Target, a RelE/ParE family toxin of a type II toxin-antitoxin system from Pseudomonadota: MSRVQARLRPAAREDVLSEVRYYRREAGVVVAQRLRDVIQAALEQLEQQPSIGSPNLGATLQVQGLRTWRLDGFPLSIWYFPRGDHLDVVRLVGHRQDAYAVQLLLESDP

Starting nanobody: QVQLQESGGGLVQPGGSLRLSCAASGTISSFKVAGWYRQAPGKERELVASILSNDRTDYAESVEGRFTISRDNVKNTLYLQMNSLKPEDTAMYYCRDLATNSWGQGTQVTVSS

The two are predicted to dock like this:
Amino acid sequence: MSRVQARLRPAAREDVLSEVRYYRREAGVVVAQRLRDVIQAALEQLEQQPSIGSPNLGATLQVQGLRTWRLDGFPLSIWYFPRGDHLDVVRLVGHRQDAYAVQLLLESDP
Amino acid sequence: QVQLQESGGGLVQPGGSLRLSCAASGTISSFKVAGWYRQAPGKERELVASILSNDRTDYAESVEGRFTISRDNVKNTLYLQMNSLKPEDTAMYYCRDLATNSWGQGTQVTVSS
Repeated sequence: MSRVQARLRPAAREDVLSEVRYYRREAGVVVAQRLRDVIQAALEQLEQQPSIGSPNLGATLQVQGLRTWRLDGFPLSIWYFPRGDHLDVVRLVGHRQDAYAVQLLLESDP
Repeated sequence: QVQLQESGGGLVQPGGSLRLSCAASGTISSFKVAGWYRQAPGKERELVASILSNDRTDYAESVEGRFTISRDNVKNTLYLQMNSLKPEDTAMYYCRDLATNSWGQGTQVTVSS
């Protein structure tokens, strides 16, 4: 099975750092380390099977190719585009964030 | 849609024990990542203990050795055993399921002579 490499956009990288800091403060170092592990495992799974993320939010937002993948045990999802030769990871998004506000951020880089 | 309800709080003398329970309505919550928090009057809410699906735990320094977090996956219930209670433990105690970002309504623990 061919494997593509995940490439995290700067905003996605910042999302990961922010969520890890939040969970370390809110739930302790053990939970924060679990979050790091779950993110890494999810990225590895998506690298091997890029099409397993749900296309449903992309269809709702009319963002072609957008897929989402929910993290095990956390109310967070990876937003990404499979690009054929790599996995374009654009955000790590909480399930209560305004999807249209996050969509606007996909259109701009920091 | 997931509702969490704490019970087991009350008034207790210093040195006493209480066991808090947190029940989830329905079967959606599994407490895969969960914790107990407390808030004393005029203070910020603080983490008391957390637990992972593999039973690794973390405790606030102020309660380590006295409190034990646990969960029963069959009853879908999170517990906090509180021993050797001190007046400083007086607070409203809240459970949280981090997988669903759900909070209970709280149960009062009061430790006074």

The site on the target combines a helical stretch from Y22 to R34, including a turn at G28, with strand residue R70 and loop residues D72 to P75 and R96. In the starting binder, CDR2 and framework residues Y37 and L47 face the helical stretch, while CDR1 and CDR3 reach both it and the R70 to P75 segment. Numbering is sequential along each chain, not by an antibody scheme, and both chains have an R96. All structures and changes in binding described here are predictions; none comes from an experiment.

Substitutions are always in the binder, and each step is compared with the baseline, the best design up to that point.

What does S53K/L98M, in CDR2 and CDR3, do to the starting design?

Result: Predicted affinity decreases. Binder S53 only grazes target R34, while L98 packs against target Y23 and A27. The variant cannot be placed confidently, so its contacts are unknown and the pair cannot be separated here.

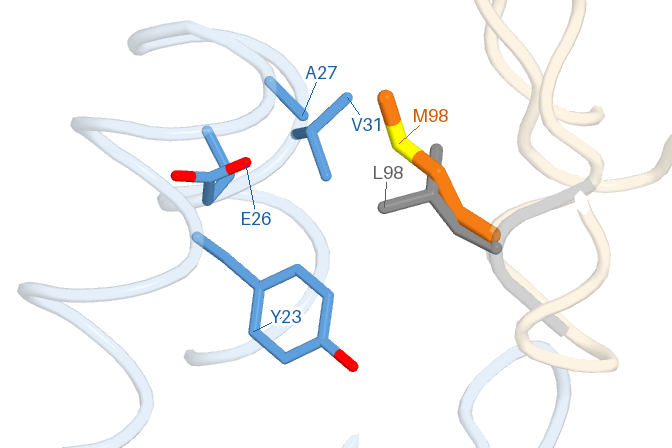
L98M laid onto the earlier pose near target Y23, E26, A27 and V31, with the old side chain gray, the new one orange and target residues blue. Only one of the repeated predictions is pictured each time, with dashes for its possible hydrogen bonds; some don't hold up in repeat predictions, and the text doesn't count them.

What about L98M alone?

Result: Predicted affinity is lower, again without a reliable pose. Methionine is hydrophobic too, but unbranched and more flexible, so in this background it may sit less well against target Y23 and A27. The starting design remains the baseline.

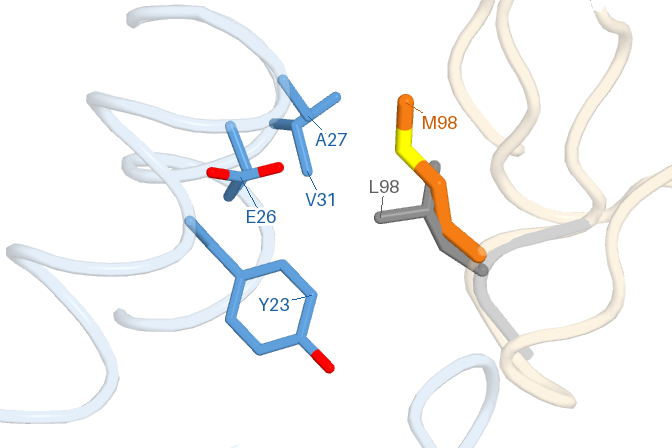
L98M overlaid on the earlier pose, with target Y23, E26, A27 and V31.

How does S50K/R96Y, in CDR2 and CDR3, fare?

Result: It ranks worse. Binder S50 hydrogen-bonds to the backbone of target A27, and binder R96 forms a salt bridge with target E26. Lysine may be too long for the first role, and tyrosine lacks the charge for the second. The pose is uncertain, and either could be responsible.

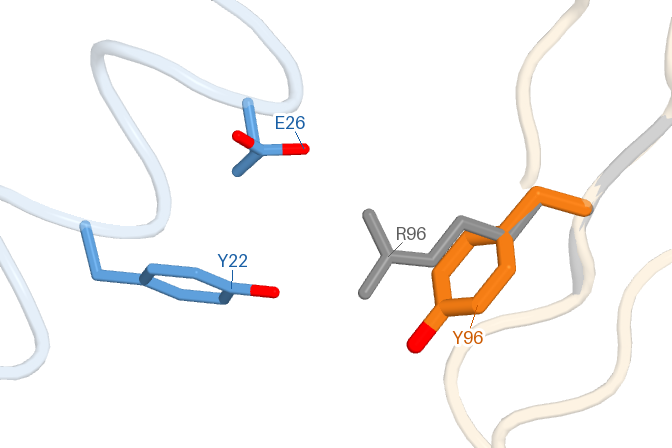
R96Y overlaid on the earlier pose, with target Y22 and E26.

What happens with S53K/N101D, in CDR2 and CDR3?

Result: Predicted affinity rises. Binder N101 only brushes target P75 and R96, whereas D101 packs against both, with a salt bridge and a backbone hydrogen bond to that arginine. Binder K53 gains a salt bridge with target D72, though it also lies near the like-charged R34. Both substitutions find an opposite charge, which plausibly explains the gain, and both enter the baseline.

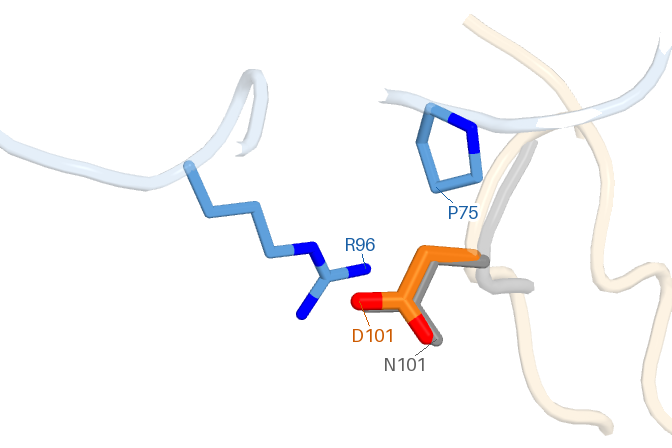
N101D with target P75 and R96.

What is the effect of A99I in CDR3?

Result: Predicted affinity falls sharply, and no dependable pose emerges. Binder A99 rests on target G73. A methyl group allows a close approach to a glycine backbone, and branched isoleucine probably needs more room than this spot offers.

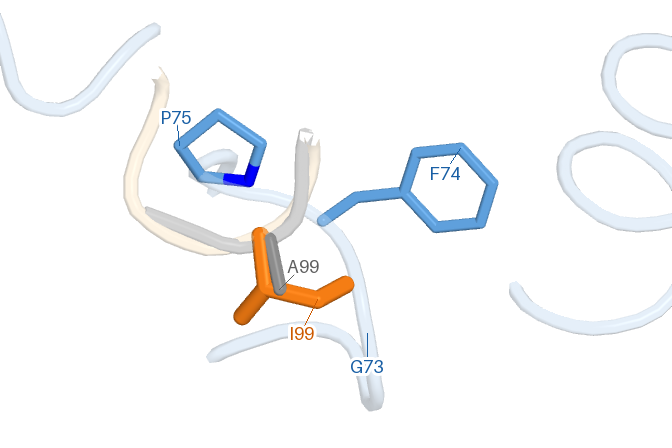
A99I overlaid on the earlier pose, with target G73, F74 and P75.

How does K53A/L98W compare with the baseline?

Result: The pair is expected to reduce affinity. Alanine cannot keep binder K53's salt bridge to target D72, and tryptophan is much bulkier than the leucine lying against target Y23. With the binder's placement unresolved, lost charge and crowding are both possible causes.

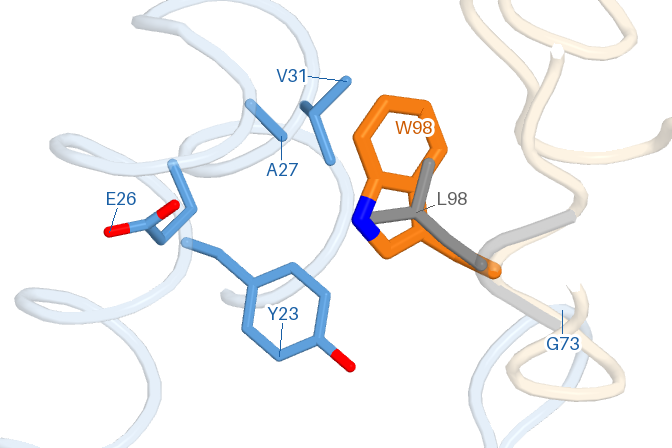
L98W with target Y23, E26, A27, V31 and G73.

What follows from L98I/A99M, at neighbouring CDR3 positions?

Result: Predicted affinity is lower. Isoleucine moves the branch point of the residue touching target Y23, and methionine lengthens the one touching target G73. The modelled pose is unreliable, but the result fits limited space at position 99 without proving it.

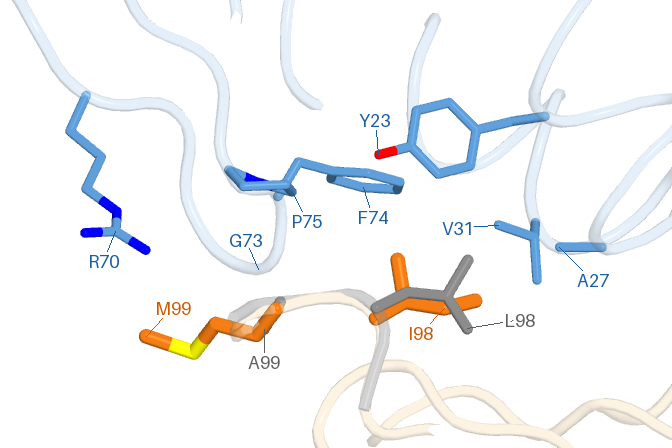
L98I/A99M with target residues including Y23, A27, G73 and F74.

Where does A99L/D101N, also in CDR3, rank?

Result: It ranks far worse, with no trustworthy pose. Leucine adds bulk beside target G73, and asparagine removes the charge that pairs with target R96. Either could account for the drop.

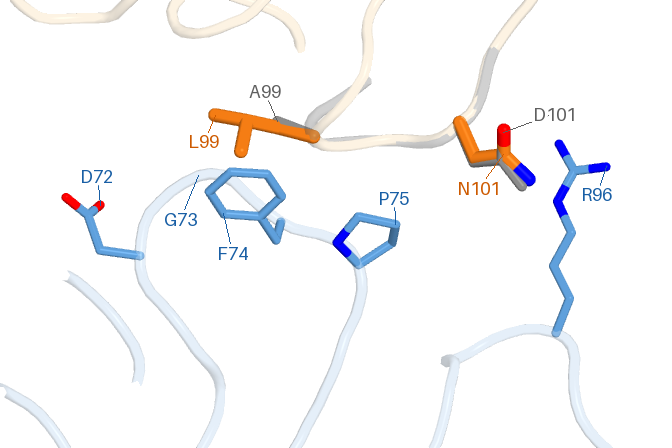
A99L/D101N overlaid on the earlier pose, with target D72 to P75 and R96.

What does T57A do in CDR2?

Result: It is expected to enhance affinity. Threonine and alanine both make only glancing contact with target V30, so the contacts do not explain the gain. A57 joins the baseline.

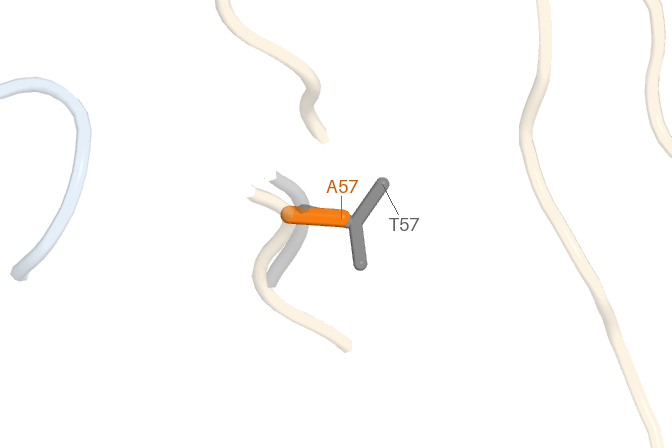
T57A, with no target residue close enough to be drawn.

How does V33F in CDR1 affect the design?

Result: Predicted affinity decreases steeply. Binder V33 packs against target V31 and F74, where the helix and loop meet. Phenylalanine suits their hydrophobic character but is probably too large, and the variant has no well-defined pose.

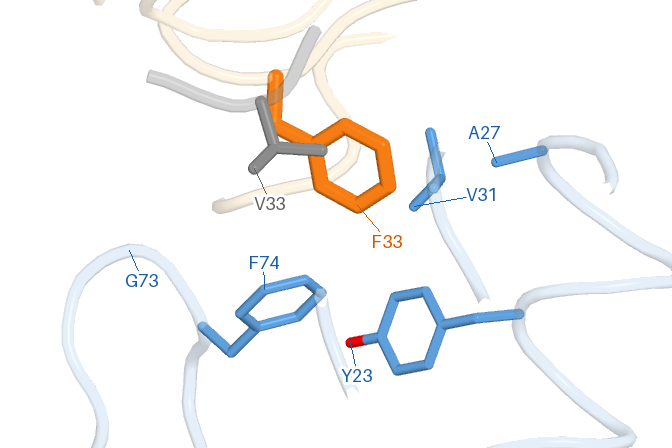
V33F with target Y23, A27, V31, G73 and F74.

What comes of L52F/D58T in CDR2?

Result: Predicted affinity is much lower. Binder L52 lies against target V30, V31 and R34. Binder D58 packs on target G28 and V30 and hydrogen-bonds to the backbone of V29 and V30, a natural role for a carboxylate at the start of a helix. The ring may crowd the helix, or threonine may miss those bonds; the uncertain pose leaves this open.

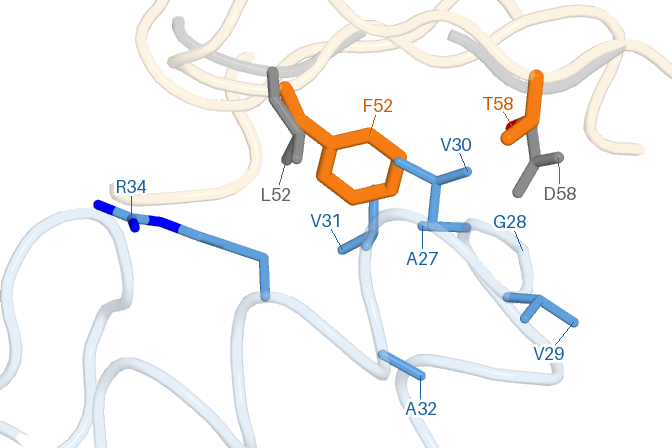
L52F/D58T overlaid on the earlier pose, with target A27 to A32 and R34.

What about V33I in CDR1?

Result: Predicted affinity falls. Isoleucine keeps valine's contacts with target V31 and F74 and also reaches G73, so no lost contact explains the decline. Together with V33F, it suggests that valine already fills the available space.

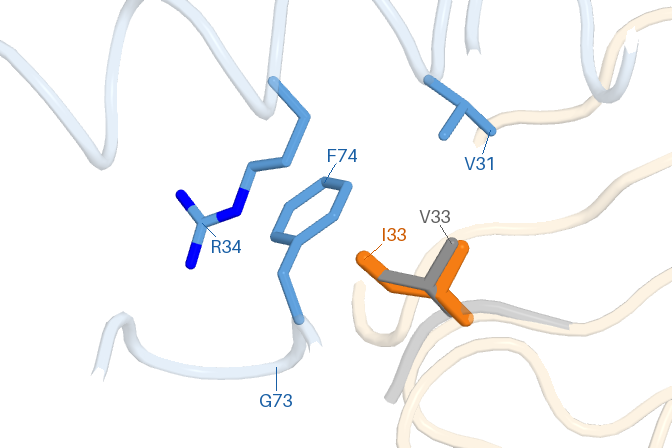
V33I with target V31, R34, G73 and F74.

How does L52V/L98M, in CDR2 and CDR3, fare?

Result: Predicted affinity increases. Binder V52 keeps leucine's contacts with target V30, V31 and R34. M98 trades firm packing on target Y23 for light contact with Y23, A27 and G73 to P75. Elsewhere, binder K53 now packs on target R34 and binder A99 gains a backbone-to-backbone hydrogen bond with target G73, while binder R96 loses its salt bridge to target E26.

The binder may be settling slightly differently. L98M alone ranked worse in the starting background and L52V is not tested alone, so the credit belongs to the pair, which enters the baseline.

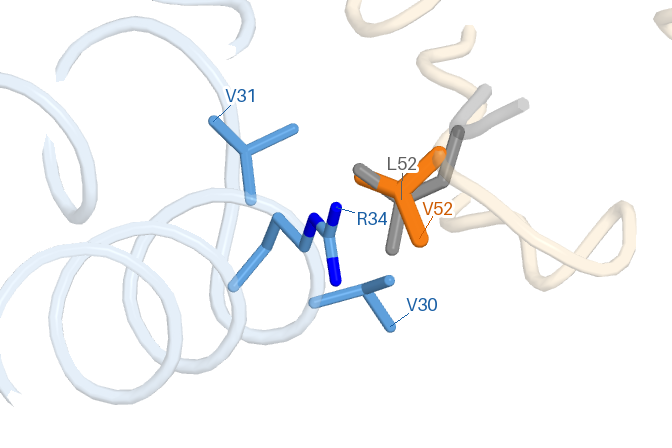
L52V with target V30, V31 and R34.

What is the effect of S29N/K32R in CDR1?

Result: Predicted affinity is about the same. Binder position 29 has no lasting target contact as serine or asparagine. Binder R32 preserves lysine's salt bridge with target D72 but comes near the positive target R34. Either basic residue appears to serve, and the baseline stays.

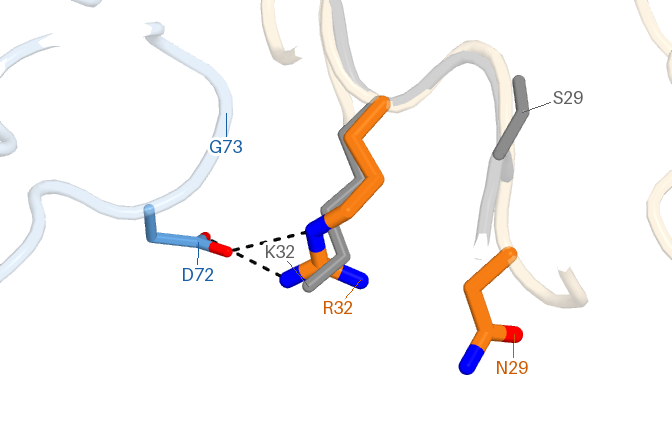
K32R/S29N with target D72 and G73.

How does D58N/R96S, in CDR2 and CDR3, compare?

Result: It is expected to reduce affinity greatly, and the binder cannot be positioned with confidence. Asparagine removes the charge facing the backbone of target V29 and V30. Serine is probably too short for the hydrogen bond that binder R96 now makes with target Y22. Their separate shares are unknown.

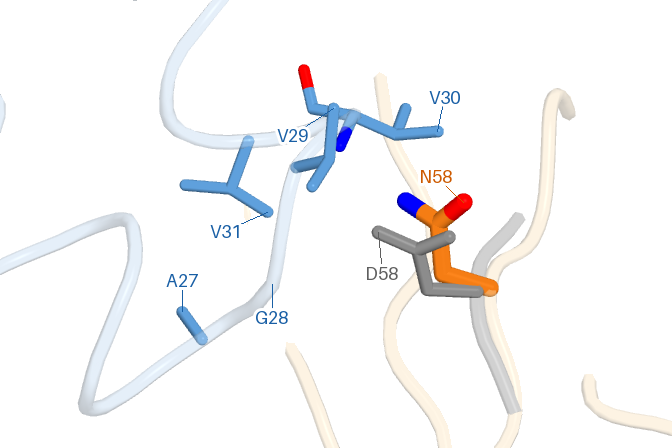
D58N overlaid on the earlier pose, with target A27 to V31.

What does R56K do in CDR2?

Result: Predicted affinity is essentially unchanged. Arginine packs against target V30, whereas lysine keeps the charge and only skims it. That packing seems to matter little, and R56 stays.

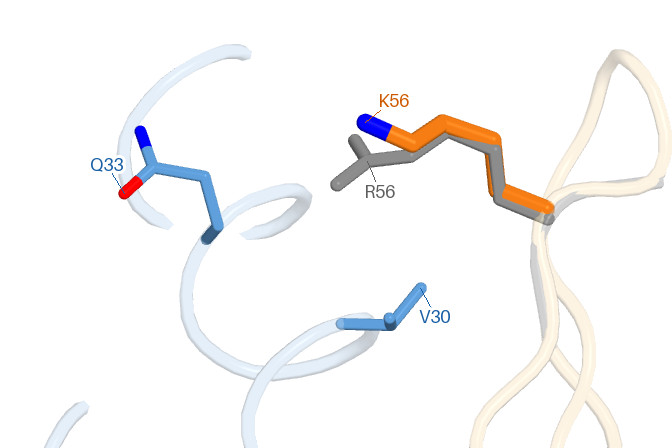
R56K with target V30 and Q33.

What happens with S50D/D58N in CDR2?

Result: The variant ranks far worse and lacks a credible pose. Binder S50's hydroxyl can donate a hydrogen bond to the backbone of target A27, which aspartate ordinarily cannot, and D58N again neutralises the carboxylate beside target V29 and V30. Every variant replacing D58 ranks far worse, though each carries a second substitution.

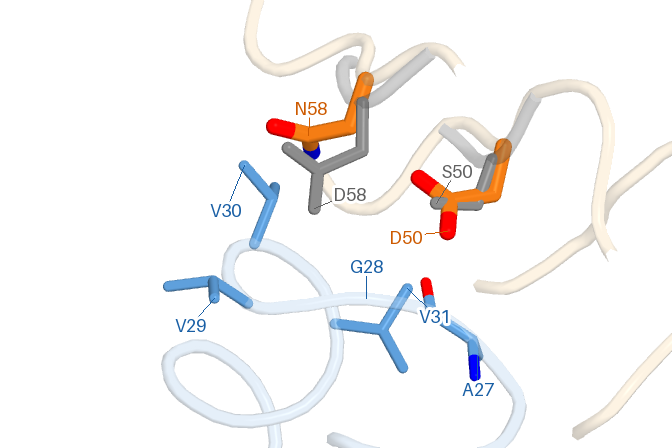
D58N/S50D overlaid on the earlier pose, with target A27 to V31.

What follows from D101S in CDR3?

Result: Predicted affinity falls a long way, and the pose becomes uncertain. Small, neutral serine cannot form aspartate's salt bridge with target R96 and offers less packing against P75. This single substitution isolates D101 as important, most likely through its charge.

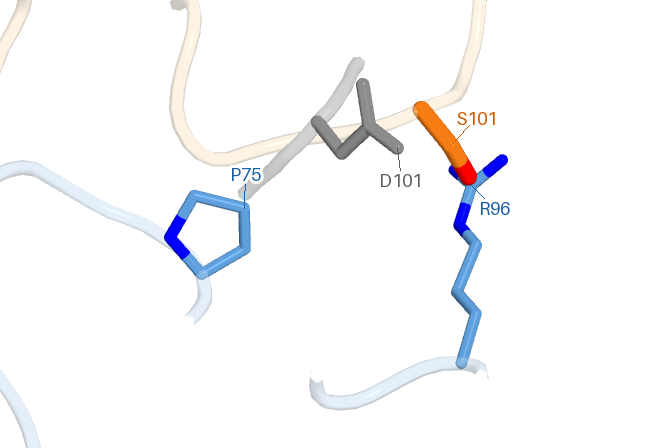
D101S overlaid on the earlier pose, with target P75 and R96.

How does M98Y in CDR3 affect the design?

Result: Predicted affinity is far lower. Tyrosine packs on target Y23 and A27, where methionine touches only lightly, but binder D58 loses its packing on target G28 and its hydrogen bond to the V30 backbone. The rigid ring may shift the binder, gaining local contact at a greater cost elsewhere.

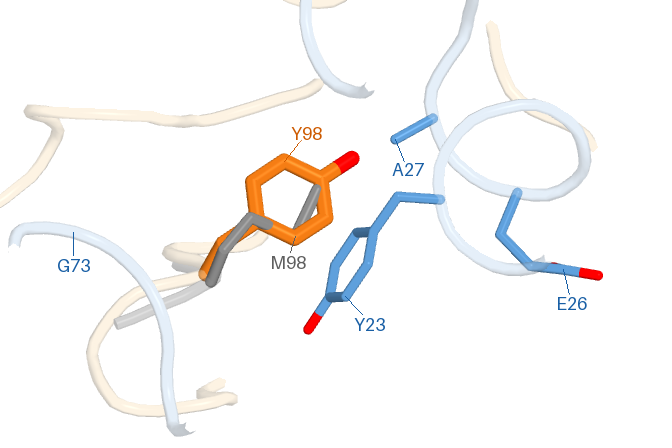
M98Y with target Y23, E26, A27 and G73.

The best design overall carries L52V/S53K/T57A/L98M/N101D. It ranks far better than the start, and its predicted interface is confident.

Final nanobody: QVQLQESGGGLVQPGGSLRLSCAASGTISSFKVAGWYRQAPGKERELVASIVKNDRADYAESVEGRFTISRDNVKNTLYLQMNSLKPEDTAMYYCRDMATDSWGQGTQVTVSS

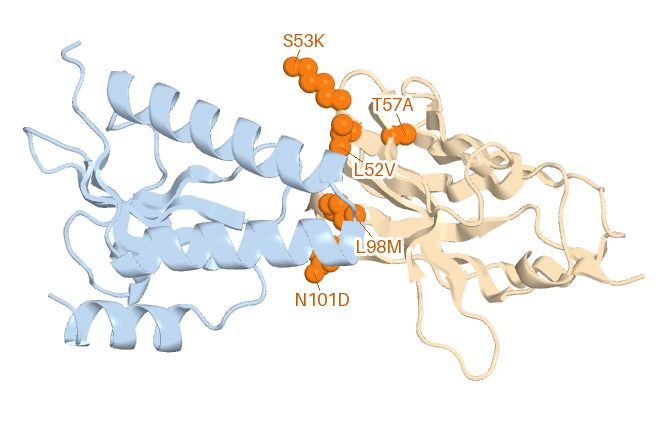
The whole final complex, with the target pale blue, the binder pale orange and side chains that differ from the start as orange spheres.

What does this target want from a binder?

The predictions favor opposite charges at its loops: aspartate at binder 101 for target R96, and lysine or arginine at binder 32 for target D72. Binder K53 ends up packing against target R34, without its earlier salt bridge.

On the hydrophobic surface they favor compact side chains: binder V33 against target V31, G73 and F74, V52 against target V30, V31 and R34, and A99 against target G73. Methionine at binder 98 is favored only in the design that also has V52, and alanine at 57 is favored for reasons the contacts do not show.

The best model also relies on hydrogen bonds to the target backbone, from binder Y37 to E26, S50 to A27, D58 to V29 and V30, and A99 to R70 and G73. Binder R96 bonds to target Y22, and binder L47 packs on target A27. Keeping S50, D58 and binder R96 looks prudent, although they are only ever changed in pairs.

The predictions argue against enlarging binder positions 33 or 99, placing an aromatic ring at 98, or removing the negative charge at 101.